# An antibody Fv against the chi subunit of DNA polymerase III

The surface we are looking at is mostly helical: two stretches of helix, with nearby loops and a little strand, where acidic and polar side chains surround a few hydrophobic ones. It belongs to DNA polymerase III subunit chi from Thiopseudomonas alkaliphila, and an antibody Fv covers it. Every complex here is a computer model, so the structures and the binding outcomes are predictions rather than measurements.

The target sequence: MRVEFYVLPSQDNADRLRAACRLAVKAWRANWPTIIRCADEAEAETVNQLLWTFRSDCFIPHDLITENPQSPVLIASDHSLPNNQGLLISLHPTPYAEPNHFSRIIEIVNQAPNTLQQCRQNFVHYRKLQLNPQRVEL

The starting Fv: VH: EVKLVESGGGLVQPGGSLKLSCAASGITFSDYWMSWVRQTPEKRLEWVAYIRYDGSKQYYPDTVKGRFTISRDNAKNSLYLQMSSLRSEDTAMYYCARTRRSRDSGRGMDVWGAGTTVTVSS VL: DIQMTQSPSSLSASLGGKVTITCKASQDVLRLLAWYQHKPGKGPRLLIQYQSPSSPDIPSRFTGSGSGRDYSFSISNLEPEDIAIYYCLQYLELFTFGGGTQLEIK

The predicted pose of the binder on its target:
């Protein structure tokens, strides 16, 4: 299992949402089951909207987990997540309780002060679980 | 025809309380997120509350957080706004509005009521 | 919190003319921006969202454009019923309205 922290240079949350959408498109094209885990239900609705309209040349099958849990790209927040051995893209402030449900976890962070503090706490959490988290500067 | 009708506005003293209601008809009410939005005397629109279609999550701006409570009763097709610790700056026309769930289009507030007036004055 | 700066605060134009209203966001809103028309005695009317008409019933003379932080709304072939206050709304992170623009027709 790989745990990576993708660190963006800006403080704007829009860049985190954009990065999550781009990663989901890449993962779907590679046939990886993918879950985007948002901070709350309102953010999940926004990400679902963005994936509909993200790029004119790019349509991927996606659904909110509460509406169609069988979709290849799922959007969730505080829900229990299936063990699909795929990719977890996290926008959520805390780690998912069962990281072993996934083969790869990518935490998307930026330079916003609260996000950096949450990133440090989550990094320590994964290290205590012996998952050897890595930092990727973007 | 989709229709949203607000009621419960009136004159109230500072520090007082008031409960607004919004009756929905012509829709499956439980399909929609709902909002309260107010227009101040200066003609600014301010969003003041947002509630998930099943009532499980509520959102507020800092200006009203802790003083206003949004709720819904899907069996009665009704939306509510409980306001407490009212201040003069809460004087406004209050509207209820619906938002579609994000399935294929935007999440703009697409249907609004005609509003109910709240005046906070001594 | 995302701030929306709408300009101008008021404008006056002739029947059959064209006007343009702008909104600037304090950060990128990923084109999640709407435009509303508000007349006295009625609730606001959603005209444009995601730079497209909100429904087939919206006249084609209402248009929206923009990306990033900078958005524009235009009304062509102005009609008397277009006298209203117009507002932008960002809906990327909850909701923030612009300050409004009063349109008069002379």
């Amino acid at each position: 299992m790989r745990v990576e922290f993708y660190v963006l240079p800006s403080q704007d949350n829009a860049d985190r949402l954009r990065a999550a959408c781009r990663l989901a498109v890449k993962a779907w094209r590679a046939n990886w089951p993918t879950i985007i885990r948002c901070a709350d239900e309102a953010e999940a609705e926004t990400v679902n909207q963005l994936l509909w309209t993200f790029r004119s040349d790019c349509f991927i099958p996606h659904d909110l987990i509460t509406e169609n849990p069988q979709s290849p790209v799922l959007i969730a927040s505080d829900h229990s997540l299936p063990n699909n051995q795929g990719l977890l893209i996290s926008l959520h402030p805390t780690p998912y309780a069962e990281p072993n449900h996934f083969s790869r976890i990518i935490e998307i962070v930026n330079q916003a002060p609260n996000t950096l503090q949450q990133c440090r706490q989550n990094f320590v959490h994964y290290r205590k679980l012996q998952l050897n988290p890595q930092r990727v500067e973007l | 025809e989709v229709k949203l009708v607000e009621s419960g506005g009136g004159l109230v003293q500072p520090g007082g309380s008031l409960k607004l209601s919004c009756a929905a008809s012509g829709i499956t009410f439980s399909d929609y997120w709902m909002s309260w939005v107010r227009q101040t005397p200066e003609k600014r629109l301010e969003w003041v509350a947002y509630i998930r279609y099943d009532g499980s999550k509520q959102y507020y701006p800092d200006t009203v957080k802790g003083r206003f409570t949004i709720s819904r009763d899907n069996a009665k097709n009704s939306l509510y706004l409980q306001m407490s610790s009212l201040r003069s700056e809460d004087t406004a026309m209050y509207y209820c509005a619906r938002t579609r769930r994000s399935r294929d289009s935007g999440r703009g507030m697409d249907v609004w009521g005609a509003g109910t007036t709240v005046t906070v004055s001594s | 919190d995302i701030q929306m700066t709408q300009s101008p605060s008021s404008l006056s134009a002739s029947l059959g003319g064209k006007v343009t209203i702008t909104c600037k966001a304090s950060q990128d809103v990923l084109r999640l921006l709407a435009w509303y028309q508000h007349k006295p005695g009625k609730g606001p009317r959603l005209l444009i969202q995601y730079q497209s008409p909100s429904s087939p019933d919206i006249p084609s003379r209402f248009t929206g454009s923009g990306s990033g932080r900078d958005y524009s709304f235009s009304i062509s072939n102005l009609e008397p019923e277009d006298i209203a206050i117009y507002y932008c709304l960002q809906y990327l992170e909850l909701f923030t309205f612009g300050g409004g623009t009063q349109l008069e027709i002379k």

Binder residues carry H: for the heavy chain or L: for the light chain, and target residues have no prefix. Numbering runs sequentially along each chain, without an antibody numbering scheme. We compare each variant with the parent, meaning the best design so far.

## 1. H:W33N

We begin with H:W33N, which is predicted to bind far more loosely than the parent. In CDR-H1, H:Trp33 rests against Glu41 and Glu45 on a target helix and hydrogen-bonds to Glu45. Asparagine can also donate a hydrogen bond, but it is much smaller, and the variant has no reliable pose. Polarity alone seems a poor replacement for the indole ring.

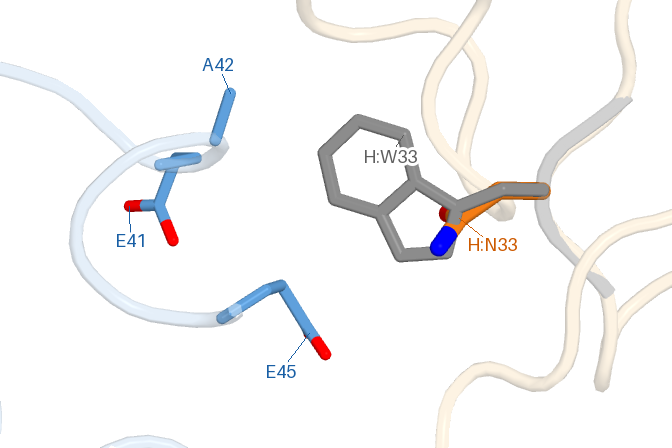
H:W33N is overlaid on the parent's pose beside Glu41, Ala42 and Glu45, with the old side chain gray, the new one orange and target residues blue. Only one of the repeated predictions is pictured each time, with dashes for its possible hydrogen bonds; some don't hold up in repeat predictions, and the text doesn't count them.

## 2. H:W33L

As far as predicted binding goes, H:W33L is strongly detrimental. Leucine offers a hydrophobic surface to Glu41 and Glu45, yet the model again cannot place the Fv with confidence. With both a polar and a nonpolar replacement falling short, we can infer that the ring's size and flat shape matter. We keep tryptophan.

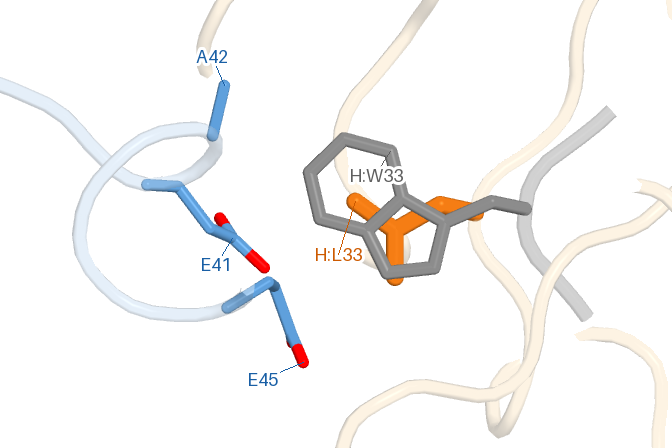
H:W33L is shown with Glu41, Ala42 and Glu45.

## 3. H:R101V

If we make H:R101V, the parent is expected to remain much the better binder. H:Arg101, in CDR-H3, forms a salt bridge with Glu67 on a target loop. Valine has neither the charge nor the reach, and no dependable complex emerges. Its branched side chain might also reshape CDR-H3, so we cannot single out the salt bridge as the cause.

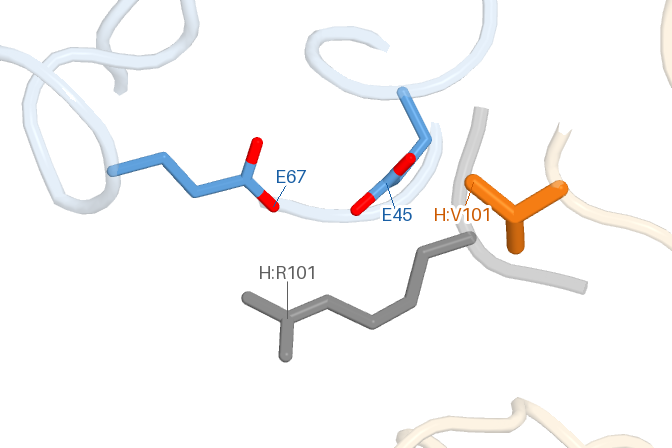
H:R101V is shown with Glu45 and Glu67.

## 4. H:Y59L

Now consider H:Y59L, modelled as a far looser binder than the parent. H:Tyr59 of CDR-H2 lies against Asp40 and Ala42 and hydrogen-bonds to the Ala42 backbone. Leucine gives up ring and hydroxyl together, and the binding pose becomes uncertain. Either feature could matter, and tyrosine stays.

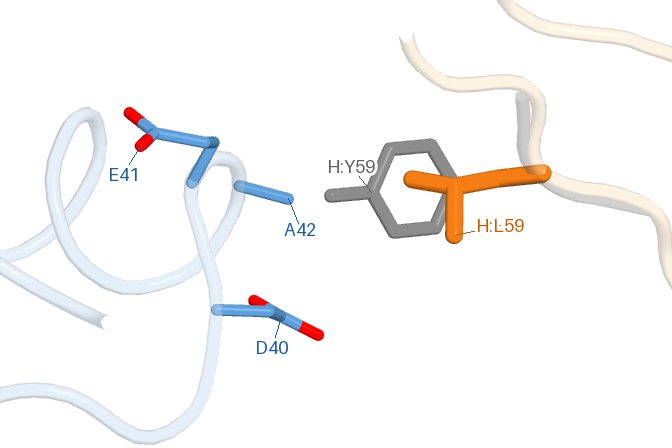
H:Y59L is overlaid on the parent's pose beside Asp40, Glu41 and Ala42.

## 5. H:S102T

For binding, H:S102T is predicted to be very harmful. H:Ser102 of CDR-H3 nestles against Glu45 and Gln49, hydrogen-bonding to Glu45 and Asn48 through both its side chain and its backbone. Threonine keeps the hydroxyl and adds only a methyl group, yet we get no convincing pose. Presumably this snug site has no room for the branch.

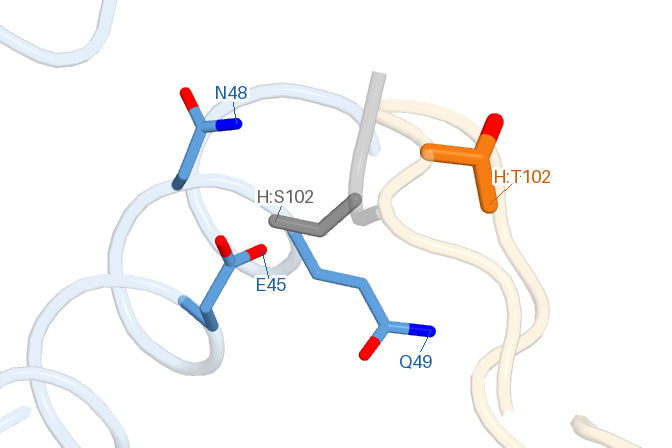
H:S102T is shown with Glu45, Asn48 and Gln49.

## 6. L:L30F

With L:L30F, the parent is expected to keep a wide lead in binding. L:Leu30, in CDR-L1, touches Ala14 and Leu50, bridging the two helical stretches. Phenylalanine is hydrophobic too, but larger and more rigid, and the modelled placement is unreliable. This patch appears to care about shape as well as hydrophobicity.

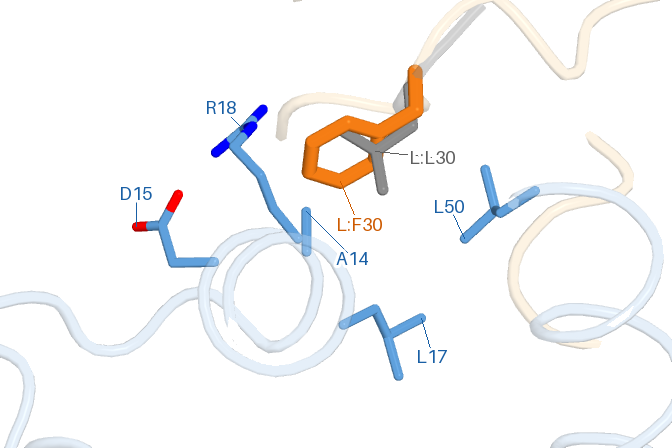
L:L30F is overlaid on the parent's pose beside Ala14, Asp15, Leu17, Arg18 and Leu50.

## 7. H:R107Y

Our next variant, H:R107Y, is computed to bind much more weakly than the parent. H:Arg107 of CDR-H3 lies along Glu45 and hydrogen-bonds to Thr46. Tyrosine leaves us without a trustworthy pose. A flexible, positive side chain plausibly suits this acidic helix better than a stiff, neutral ring, so the starting design remains our parent.

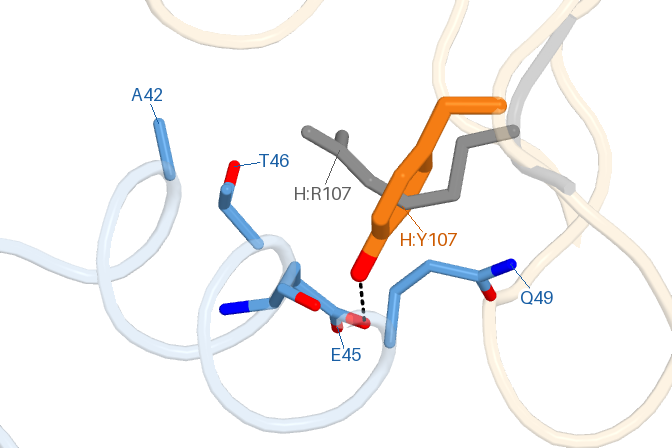
H:R107Y is shown with Ala42, Glu45, Thr46 and Gln49.

## 8. L:Y50F

In terms of predicted binding, L:Y50F is beneficial. L:Tyr50 of CDR-L2 leans on Thr53 and hydrogen-bonds to both its side chain and its backbone. Phenylalanine keeps the ring contact and loses the hydrogen bonds. Those bonds may barely repay the cost of taking the hydroxyl out of water, although the contacts alone do not explain a gain. This variant becomes the parent.

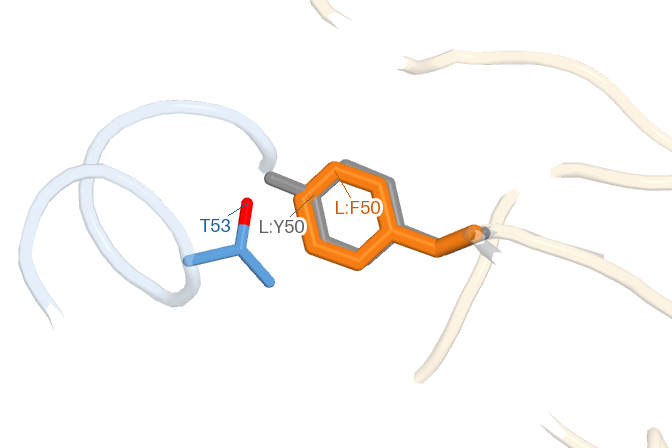
L:Y50F is shown with Thr53.

## 9. L:L92T

If we add L:L92T, the new parent is expected to be by far the better binder. L:Leu92, in CDR-L3, sits against Ala14 and Leu17, while its backbone hydrogen-bonds to Thr46. Threonine could in principle keep that backbone bond, but the model finds no secure pose. A shorter, more polar side chain probably covers the hydrophobic patch poorly.

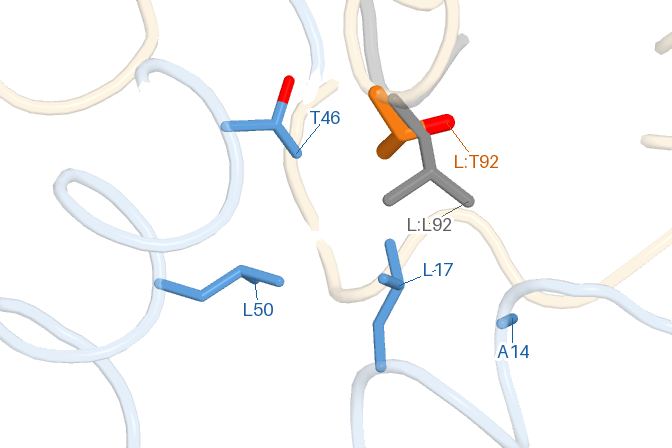
L:L92T is overlaid on the parent's pose beside Ala14, Leu17, Thr46 and Leu50.

## 10. H:K57S

We turn to H:K57S, which is predicted to bind more tightly than the parent. H:Lys57 of CDR-H2 rests on Glu41 without forming a salt bridge, whereas serine only grazes it. Elsewhere, L:Gln27 gains a hydrogen bond to the Asn13 backbone, and H:Trp33 loses its bond to Glu45. Removing a long side chain may let the Fv settle slightly differently. We carry H:Ser57 forward with L:Phe50.

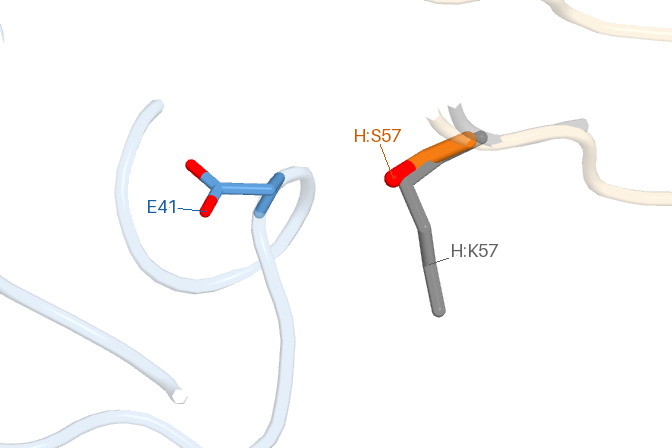
H:K57S is shown with Glu41.

## 11. L:L92R

As for L:L92R, its predicted effect on binding is severely detrimental. Arginine brings a long, charged side chain to the spot where L:Leu92 meets Ala14 and Leu17, and no credible pose results. Taken with the threonine variant, this suggests a need for a nonpolar residue of about leucine's size.

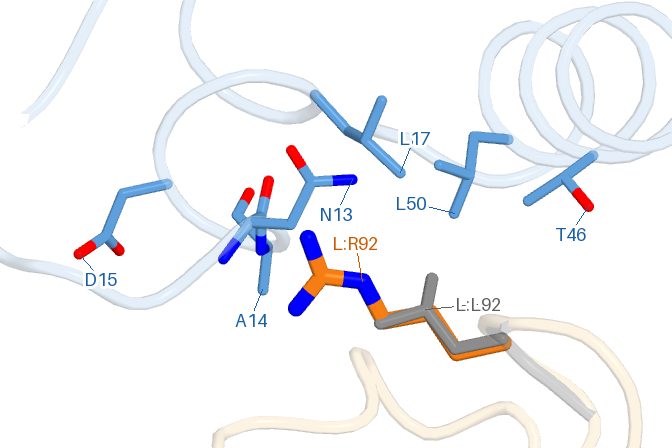
L:L92R is overlaid on the parent's pose beside Asn13, Ala14, Asp15, Leu17, Thr46 and Leu50.

## 12. H:T99H

If we introduce H:T99H, the parent is expected to be outperformed as a binder. Neither threonine nor histidine makes lasting contact with the target from this CDR-H3 position. The variant even loses the salt bridge from H:Arg101 to Glu67 and the backbone hydrogen bond from H:Ser102 to Glu45. The contacts do not account for the gain, which may come from the loop's own shape. We also learn that this salt bridge is dispensable here, so H:R101V may have disturbed something more. H:His99 joins the parent.

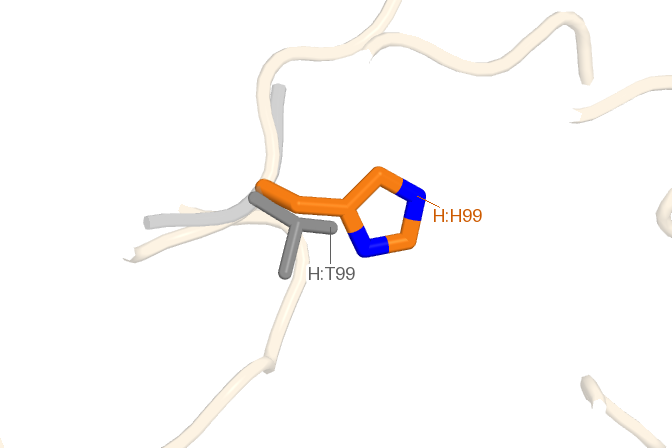
H:T99H is shown alone, with no target residue near enough to draw.

## 13. L:F50Y

Here we take L:F50Y, probably indistinguishable from the parent in predicted binding. The ring still rests on Thr53, and the restored hydroxyl hydrogen-bonds to its backbone. Phenylalanine's earlier advantage therefore does not recur in this background, and the ring looks like the feature that counts. We retain L:Phe50.

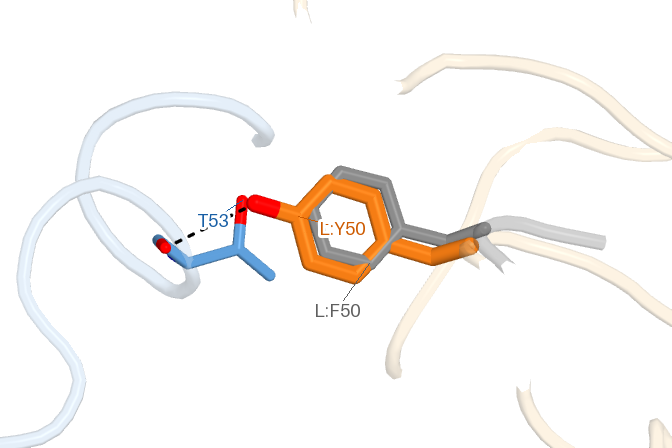
L:F50Y is shown with Thr53.

## 14. H:S105R

Where predicted binding is concerned, H:S105R is neutral. In this parent, H:Ser105 of CDR-H3 only brushes Gln49. Arginine reaches Trp52, while the H:Ser102 backbone gains a hydrogen bond to Trp52 and H:Arg103 settles against Glu67. Ordering a long, flexible side chain may cost as much as these contacts return. Serine stays.

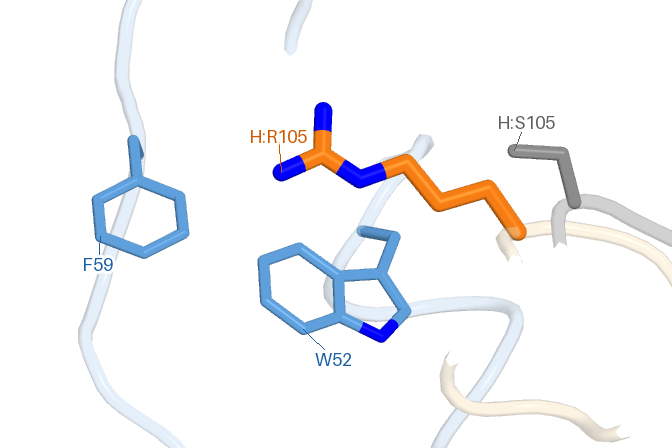
H:S105R is shown with Trp52 and Phe59.

## The resulting design

Our best design combines L:Y50F, H:K57S and H:T99H. It is predicted to bind far better than the starting Fv, and its interface is modelled with confidence.

Its sequence: VH: EVKLVESGGGLVQPGGSLKLSCAASGITFSDYWMSWVRQTPEKRLEWVAYIRYDGSSQYYPDTVKGRFTISRDNAKNSLYLQMSSLRSEDTAMYYCARHRRSRDSGRGMDVWGAGTTVTVSS VL: DIQMTQSPSSLSASLGGKVTITCKASQDVLRLLAWYQHKPGKGPRLLIQFQSPSSPDIPSRFTGSGSGRDYSFSISNLEPEDIAIYYCLQYLELFTFGGGTQLEIK

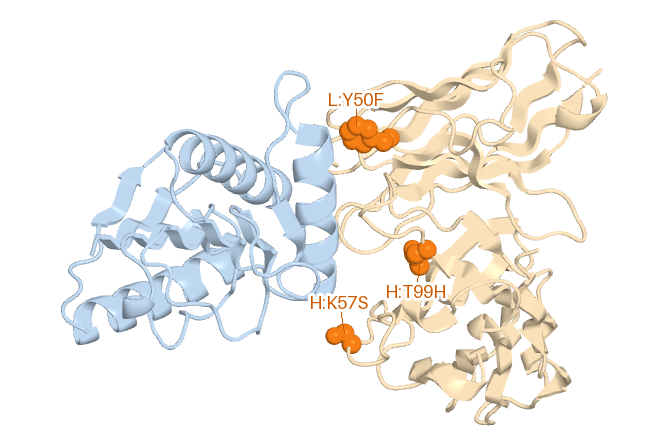
The final complex has the target in pale blue, the binder in pale orange and the side chains that differ from the start as orange spheres.

## What this target wants

Along the acidic helix, the predictions favor large aromatics at H:Trp33 and H:Tyr59, a small hydroxyl at H:Ser102 and a long, positive side chain at H:Arg107. H:Arg52 and H:Arg103 add salt bridges to Glu41 and Glu67, though we have not varied either. H:Arg101 is favored over valine, even though its own salt bridge is absent from the final model.

On the patch formed by Ala14, Leu17 and Leu50, the predictions favor leucine at L:30 and L:92, with the untested L:Leu32 alongside. Thr53 suits an aromatic ring at L:50, with the hydroxyl optional. Serine is preferred to lysine at H:57, and histidine to threonine at H:99, although neither preferred residue makes much contact with the target.

The models argue against shrinking the heavy-chain aromatics, adding bulk at H:102 or L:30, putting a ring at H:107, or making L:92 polar or charged. They favor preserving these close fits and exploring the lightly engaged positions around them, where extra contacts alone do not guarantee tighter predicted binding.